# Shaping a minibinder against amicyanin

The target is amicyanin from Rhodanobacter: MKKTMTLPNIRRYGMSCMTACLWLLSATFSVQASTPTQGVDISKMAFRPGDMTVKPGTKVTWTNRDQIPHTVTSKDKGGVLTSQGLDTGDSYSYTFTQPGDYVYFCTVHPFMIGVVHVRK

The starting design is a 90-residue minibinder: QFTQRYKDKDLEFEVEVDKDDKAKVNLKYKDESVEVELDITKPEKYFELNGKEFYVAMFADPNNEGAFRLIVKDLGLKFKITKDKIERLQ

Modelled complex:
């Protein structure tokens, strides 16, 4: 005597429940769009991190933690990084839209060098 | 290309900047004084007057007029000096 299980009904019920749950999970997962951000601390006479890689569209913020002033200034003349003097607690931000390598330094302390690599 | 002067209590200073971004800072604190020369190759200096440490720096920026900082940590003094004004910072 072979009892046939009602797997089709359980299967249909399970499929409908799983499909509905999967659909609801997909519907509740909104894409959260935000401007990507990265921080650089200026402390102990250095950019920290001094070498970073970001994607195009990333906003980078430099914050001076030293008791003396610093700048964030492109190595290349006419470059995009052109901060004012940053006193303790001051910040400077730039949003990188173009891929490339952006070498910068402090104009008061030229040995303080950093680079932002912008990569797709 | 500019001169700025400051005097209050025991502290007096003058910053003179020529068109080549060379600067002379004449500073007096109480009965001691100093002249400091700054340029793009030597943009900062520490010195001592009457037992207090002074720090002066100039910013060379091809897009803006240079600005100066004068800091006397032991006195809680910090100044920003530009062609237009002298501003005490927090």
């Amino acid at each position: 005597m072979k009892k046939t299980m009602t797997l089709p009904n359980i299967r249909r019920y399970g499929m409908s429940c799983m499909t509905a749950c999967l659909w609801l999970l997909s519907a509740t997962f909104s894409v959260q769009a935000s401007t990507p951000t990265q921080g650089v601390d200026i402390s102990k006479m250095a950019f920290r991190p001094g070498d970073m890689t970001v994607k195009p569209g990333t906003k980078v913020t430099w914050t001076n933690r030293d008791q003396i002033p610093h700048t964030v200034t492109s190595k290349d003349k006419g470059g995009v990084l052109t901060s004012q003097g940053l006193d303790t607690g001051d910040s400077y931000s730039y949003t990188f839209t173009q891929p490339g390598d952006y070498v910068y330094f402090c104009t008061v302390h030229p040995f303080m060098i950093g680079v932002v690599h912008v990569r797709k | 290309q500019f001169t700025q002067r400051y005097k209050d209590k025991d502290l007096e200073f003058e910053v003179e900047v020529d068109k080549d971004d060379k600067a002379k800072v004449n500073l007096k604190y109480k009965d001691e004084s100093v002249e400091v020369e700054l340029d793009i190759t030597k943009p900062e200096k520490y010195f001592e007057l009457n037992g207090k440490e002074f720090y002066v720096a100039m910013f060379a920026d091809p897009n803006n007029e240079g600005a100066f900082r004068l800091i006397v940590k032991d006195l809680g003094l910090k100044f920003k000096i530009t062609k237009d004004k002298i501003e005490r910072l927090q």

All structures and binding effects here are computed rather than measured, and may be mistaken.

The binder lays its β-strands against the target's loops. Its Phe59 packs among target Pro69, Thr71, Gly85 and Val108. Binder Tyr55 and Ile71 cover target Ile68, with Tyr55 also reaching Pro69. Binder Pro43 and Glu44 rest on target Val108, and Glu44 hydrogen-bonds to His109. Binder Arg69 lies against target Pro69, hydrogen-bonds to the Gly85 backbone and forms a salt bridge with Asp87.

Each variant is compared with the parent sequence, the best design so far. All mutations are in the binder.

## The central strand and its neighbors

Q: What does F59D+A60T do?

A: Computed binding goes down. Binder Phe59 fills a largely nonpolar patch, while Ala60 has no steady contact. The variant has no reliable pose, but replacing a buried ring with a charge is the likelier cause.

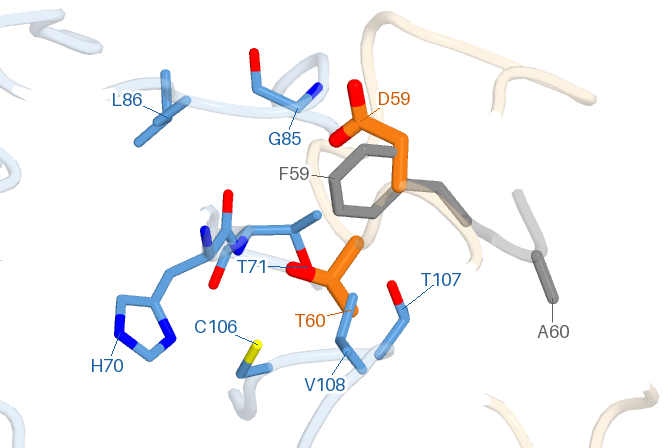
F59D+A60T on the parent's pose near target Thr71, Gly85 and Val108, with old side chains gray, new ones orange and target residues blue. Only one of the repeated predictions is pictured each time, with dashes for its possible hydrogen bonds; the description keeps to bonds found in a majority of the models.

Q: How does P43N+D61E fare?

A: It is predicted to stabilize the complex and becomes the parent sequence. Binder Pro43 only packed on target Val108, whereas Asn43 hydrogen-bonds to the backbone of Thr107 and Val108. On the central strand, Asp61 grazed target Ser83, but the longer Glu61 packs on Gln84 and bonds to the Gly85 backbone. Binder Pro62 also gains packing, while Glu44 and Tyr55 lose some. Either mutation could be responsible.

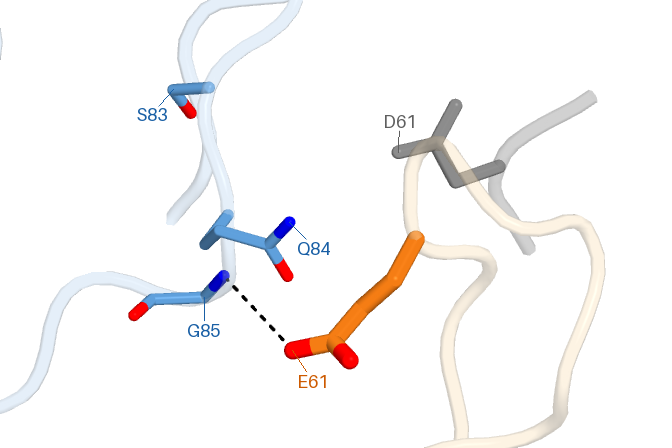
D61E beside target Ser83, Gln84 and Gly85.

Q: What about E44N+A57M+R69A+L89R?

A: By the model, this variant is far less likely to bind, and its placement is uncertain. Alanine cannot reproduce binder Arg69's salt bridge to target Asp87, on which Leu89 also packed. Asn44 may fall short of target His109, and Met57 may crowd Val108.

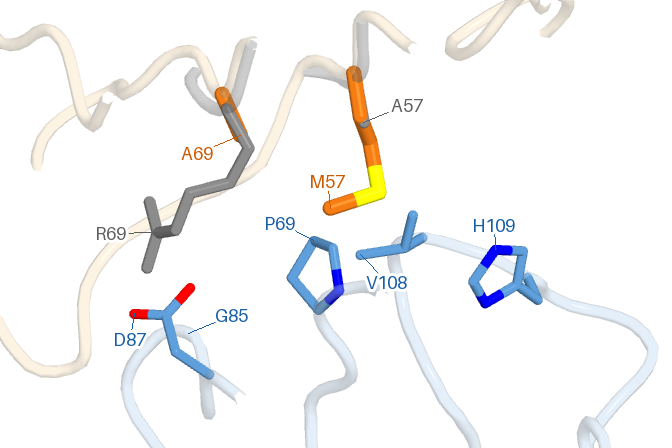
A57M and R69A on the parent's pose, near target Pro69, Asp87 and Val108.

Q: What follows from P62A?

A: Computed binding goes up sharply, and Ala62 is carried forward. Binder Pro62 packed along target Thr82, Ser83 and Gln84. Alanine keeps the Gln84 contact and forms a backbone-to-backbone hydrogen bond with Ser83, while binder Ala60 gains a backbone hydrogen bond to target Thr107. Proline lacks an amide hydrogen and constrains the chain, so removing it probably lets the strand pair with the target.

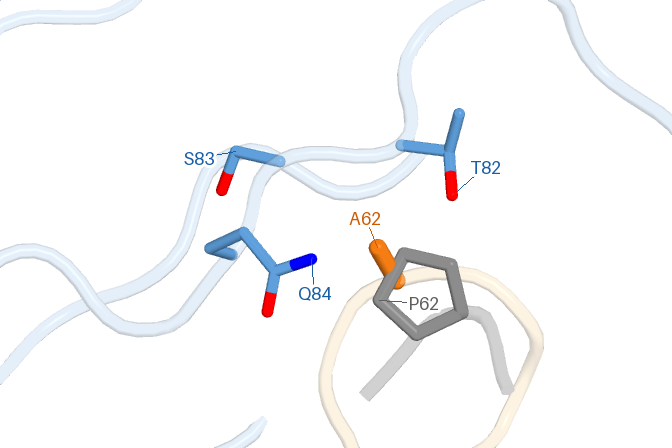
P62A alongside target Thr82, Ser83 and Gln84.

Q: And A60R+G66K+D84N+L89K?

A: The model finds it more likely to bind, so all four mutations join the parent sequence. Binder Arg60 keeps alanine's backbone bond to target Thr107. Positions 66 and 84 make no steady contact before or after, and Lys89 gives up leucine's packing on target Asp87. Elsewhere, binder Lys80 gains a salt bridge to Asp87, and Arg69 regains its bond to the Gly85 backbone. Added positive charge may suit this acidic spot, though no single mutation can be credited.

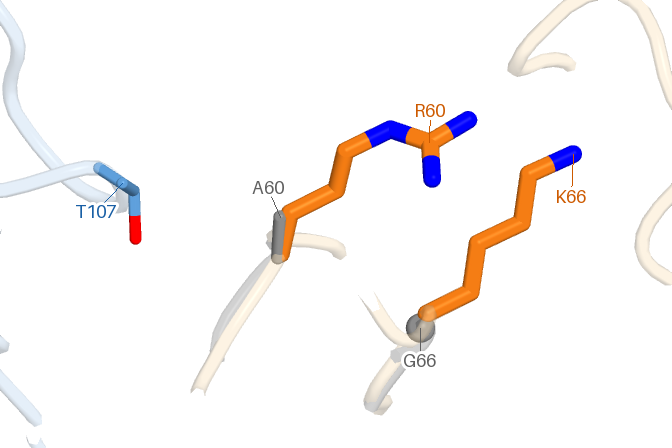
A60R and G66K, with target Thr107.

Q: Where does E44S+F59L+E61Q+A62L lead?

A: It is predicted to destabilize the complex greatly, and no dependable pose emerges. Leucine may fill binder Phe59's patch poorly, serine may not reach target His109, and the changes at 61 and 62 could disturb the fit along target Ser83 to Gly85.

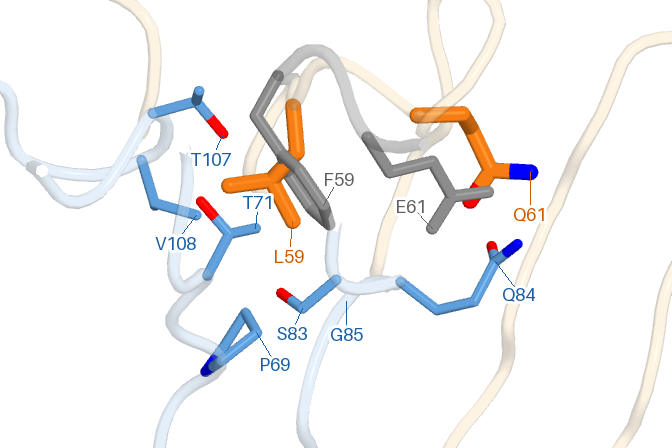
F59L and E61Q on the parent's pose, near target Pro69, Gln84, Gly85 and Val108.

## The last strands and the Asp87 side

Q: Does I86V matter?

A: Computed binding is essentially unchanged, and the parent sequence stays. Neither side chain at this spot on the binder's last strand makes steady contact with the target.

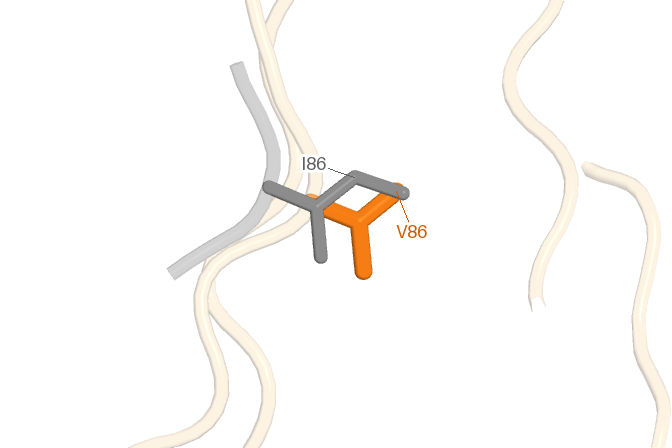
I86V, with no target residue near enough to show.

Q: Does K80Y matter?

A: Computed binding falls steeply. Binder Lys80 forms a salt bridge with target Asp87, whereas uncharged Tyr80 finds no lasting partner. Losing that charge pair is the likely explanation.

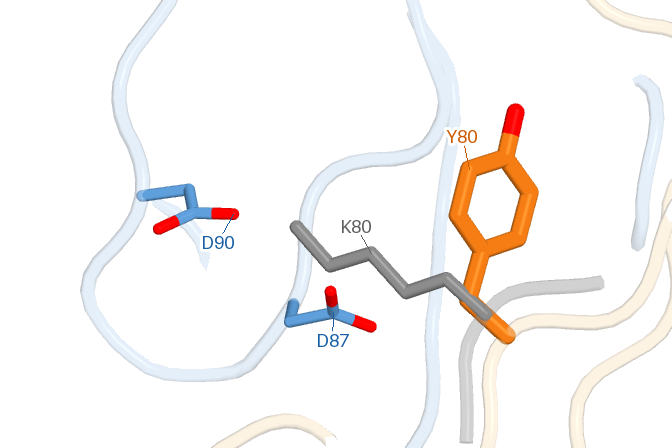
K80Y near target Asp87 and Asp90.

## Across the face toward Gly85 and Val108

Q: How does E44Q+Y46H+F59M+R60E compare?

A: The variant is much less likely to bind, by the model, and its pose is unreliable. Flexible methionine may be a poor substitute for binder Phe59's flat ring. The other mutations alter the partner of target His109, a faint contact with Ile68 and the charge beside Thr107, so the cause remains open.

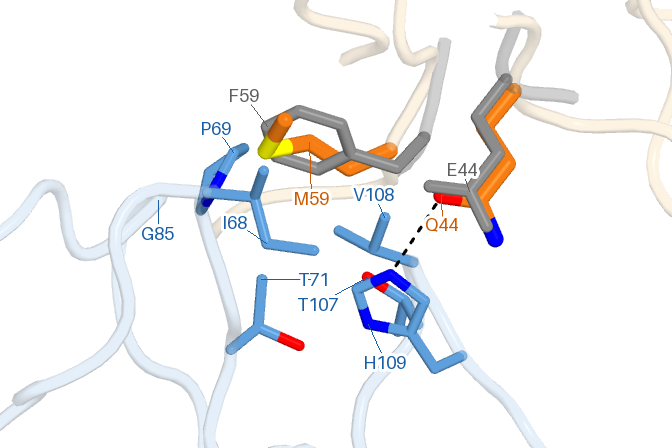
F59M and E44Q near target Pro69, Thr71, Val108 and His109.

Q: What happens with E61D?

A: A large destabilization is predicted. Binder Glu61 packs on target Gln84 and bonds to the Gly85 backbone, but aspartate only brushes them. The pose shifts: binder Arg60, Asn64 and Arg69 find new contacts, while Asn43 loses its bond to target Val108, and Tyr55 and Phe59 lose some packing. With charge unchanged, the extra carbon of reach seems to be what counts.

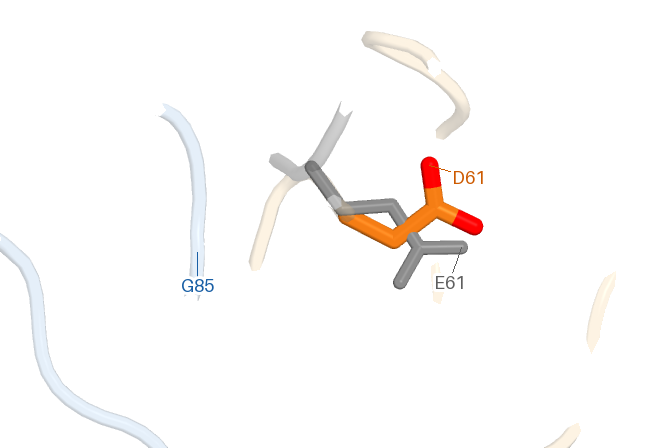
E61D near target Gly85, with the old binder laid onto the new pose.

Q: What is the effect of K19E+N26K+I40S+N43P?

A: Computed binding drops a long way. Binder positions 19, 26 and 40 have no steady target contact either way. Pro43 merely skims target Val108, where Asn43 bonded to the backbone. The binder's backbone bonds to target Thr107 and Ser83 also vanish, as does Phe59's packing on Thr71. N43P is the leading suspect, although it is not tested alone.

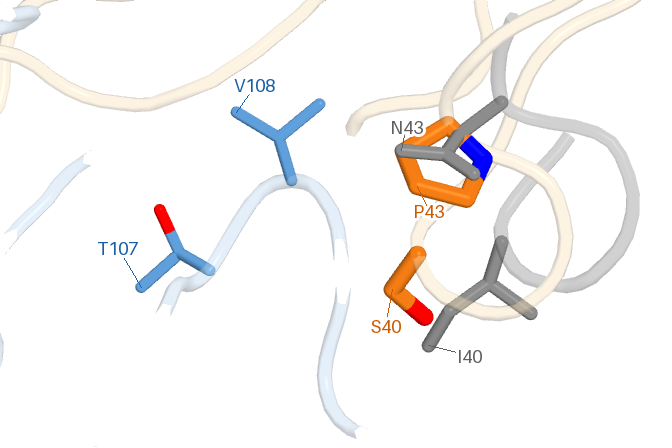
N43P and I40S, with target Thr107 and Val108.

Q: What comes of E44Q+A57Y+E61Y+A62R?

A: The model considers binding far less likely and cannot place the binder with confidence. Large side chains replace binder Ala57, near target Val108, and Ala62, against Ser83 and Gln84, so crowding is plausible. The glutamates that bonded to target His109 and Gly85 are gone too.

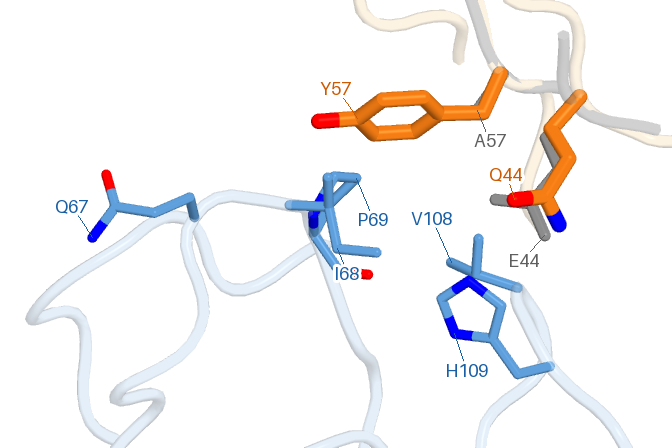
E44Q and A57Y on the parent's pose, near target Ile68, Val108 and His109.

## Outlying positions and the Pro69 patch

Q: What does V25F change?

A: Predicted binding stays about level, and the mutation is not kept. Neither valine nor phenylalanine on the binder's third strand engages the target.

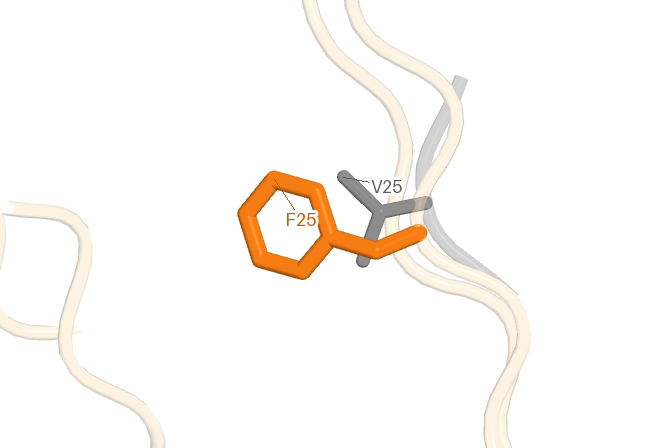
V25F, with no target residue in drawing range.

Q: And Y46M+Y55S+A62E+R69L?

A: It is expected to destabilize the complex severely, with no trustworthy pose. Serine probably cannot cover target Ile68 and Pro69 as binder Tyr55 does, and leucine cannot form Arg69's salt bridge. The shares of Met46 and Glu62 in the loss are unknown.

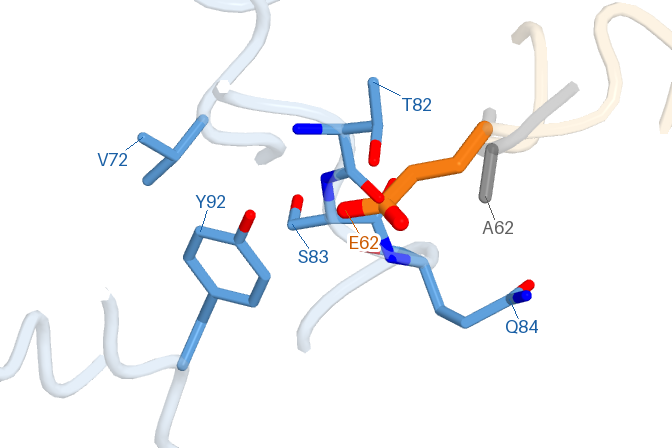
A62E on the parent's pose, near target Thr82, Ser83 and Gln84.

Q: How does K42H+E53T turn out?

A: Computed binding hardly moves, so the parent sequence stands. These binder positions neighbor contact residues but form no steady target contacts, before or after.

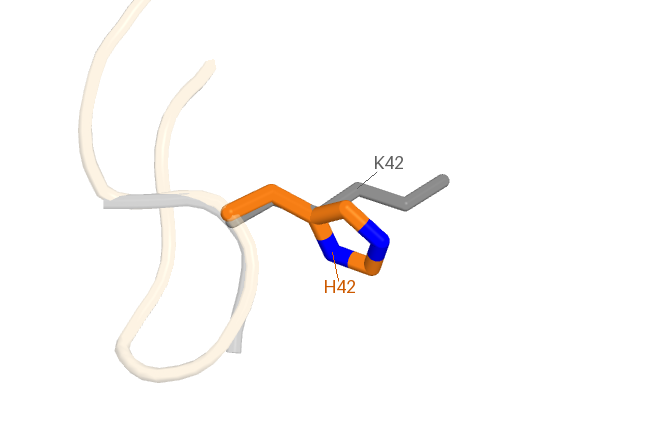
K42H, with no target residue close by.

Q: What about F59V+E61L+R69K+K80R?

A: Computed binding goes down heavily, and the pose is uncertain. The swaps at binder positions 69 and 80 preserve charge but change its geometry around target Asp87. Valine offers less packing surface than Phe59, and leucine cannot make Glu61's side-chain hydrogen bonds. Any of these could contribute.

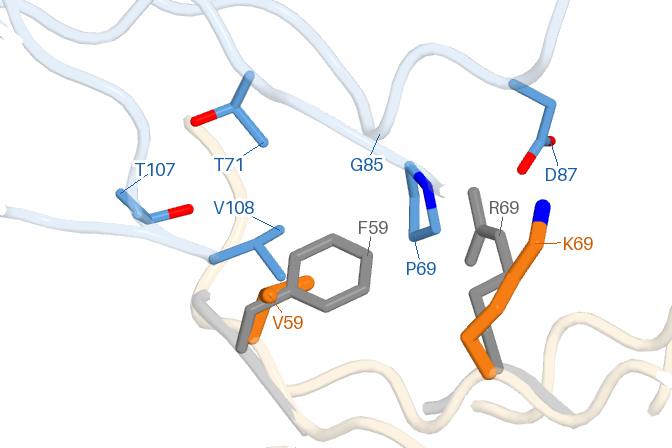
F59V and R69K on the parent's pose, near target Pro69, Gly85 and Asp87.

Q: What results from A62N+R69M?

A: By the model, binding is much less likely. Binder Asn62 retains alanine's contacts with target Ser83 and Gln84. Met69 still packs on target Pro69 but loses arginine's links to Gly85 and Asp87. Binder Lys80's salt bridge and Phe59's packing on Pro69 also disappear. The contacts point toward R69M, without isolating it.

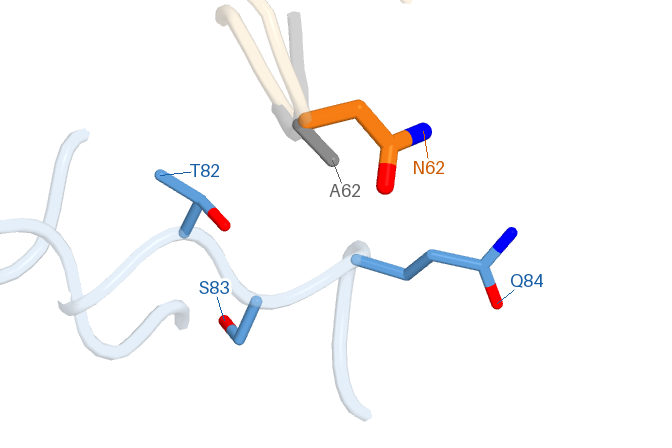
A62N beside target Thr82, Ser83 and Gln84.

## The resulting interface

The best design carries P43N+A60R+D61E+P62A+G66K+D84N+L89K and is predicted, with a confident pose, to bind far better than the start.

Its sequence is: QFTQRYKDKDLEFEVEVDKDDKAKVNLKYKDESVEVELDITKNEKYFELNGKEFYVAMFREANNEKAFRLIVKDLGLKFKITKNKIERKQ

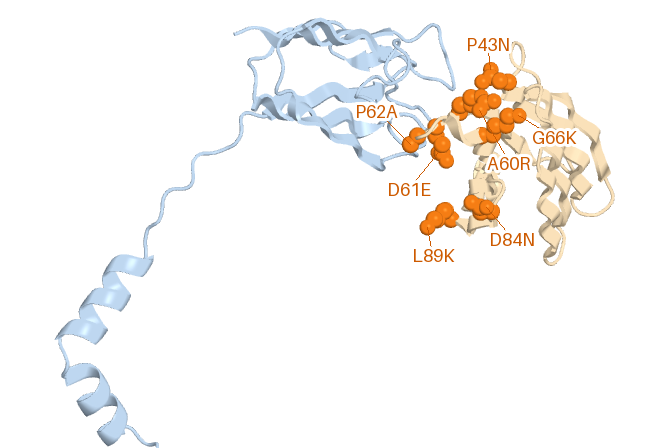
The final complex, with the target pale blue, the binder pale orange and side chains that differ from the start as orange spheres.

The predictions favor a nonpolar center ringed by polar contacts. Binder Phe59 and Tyr55 supply aromatic packing around target Pro69, though their replacements appear only alongside other mutations. Binder Asn43 and Glu44 offer hydrogen bonds to the target's Val108 backbone and His109, and position 60 makes a backbone bond to Thr107.

Single mutations give the clearest guidance: glutamate over aspartate at binder 61 to reach target Gly85, alanine over proline at 62 to pair with Ser83, and lysine over tyrosine at 80 to meet Asp87. Binder Arg69 also appears valuable, linking target Pro69, Gly85 and Asp87.

The model disfavors variants with proline at binder 43 or 62, a shortened side chain at 61, no ring at 59, or no positive charge at 69 or 80. The changes tried at binder positions 25, 42, 53 and 86 make little predicted difference.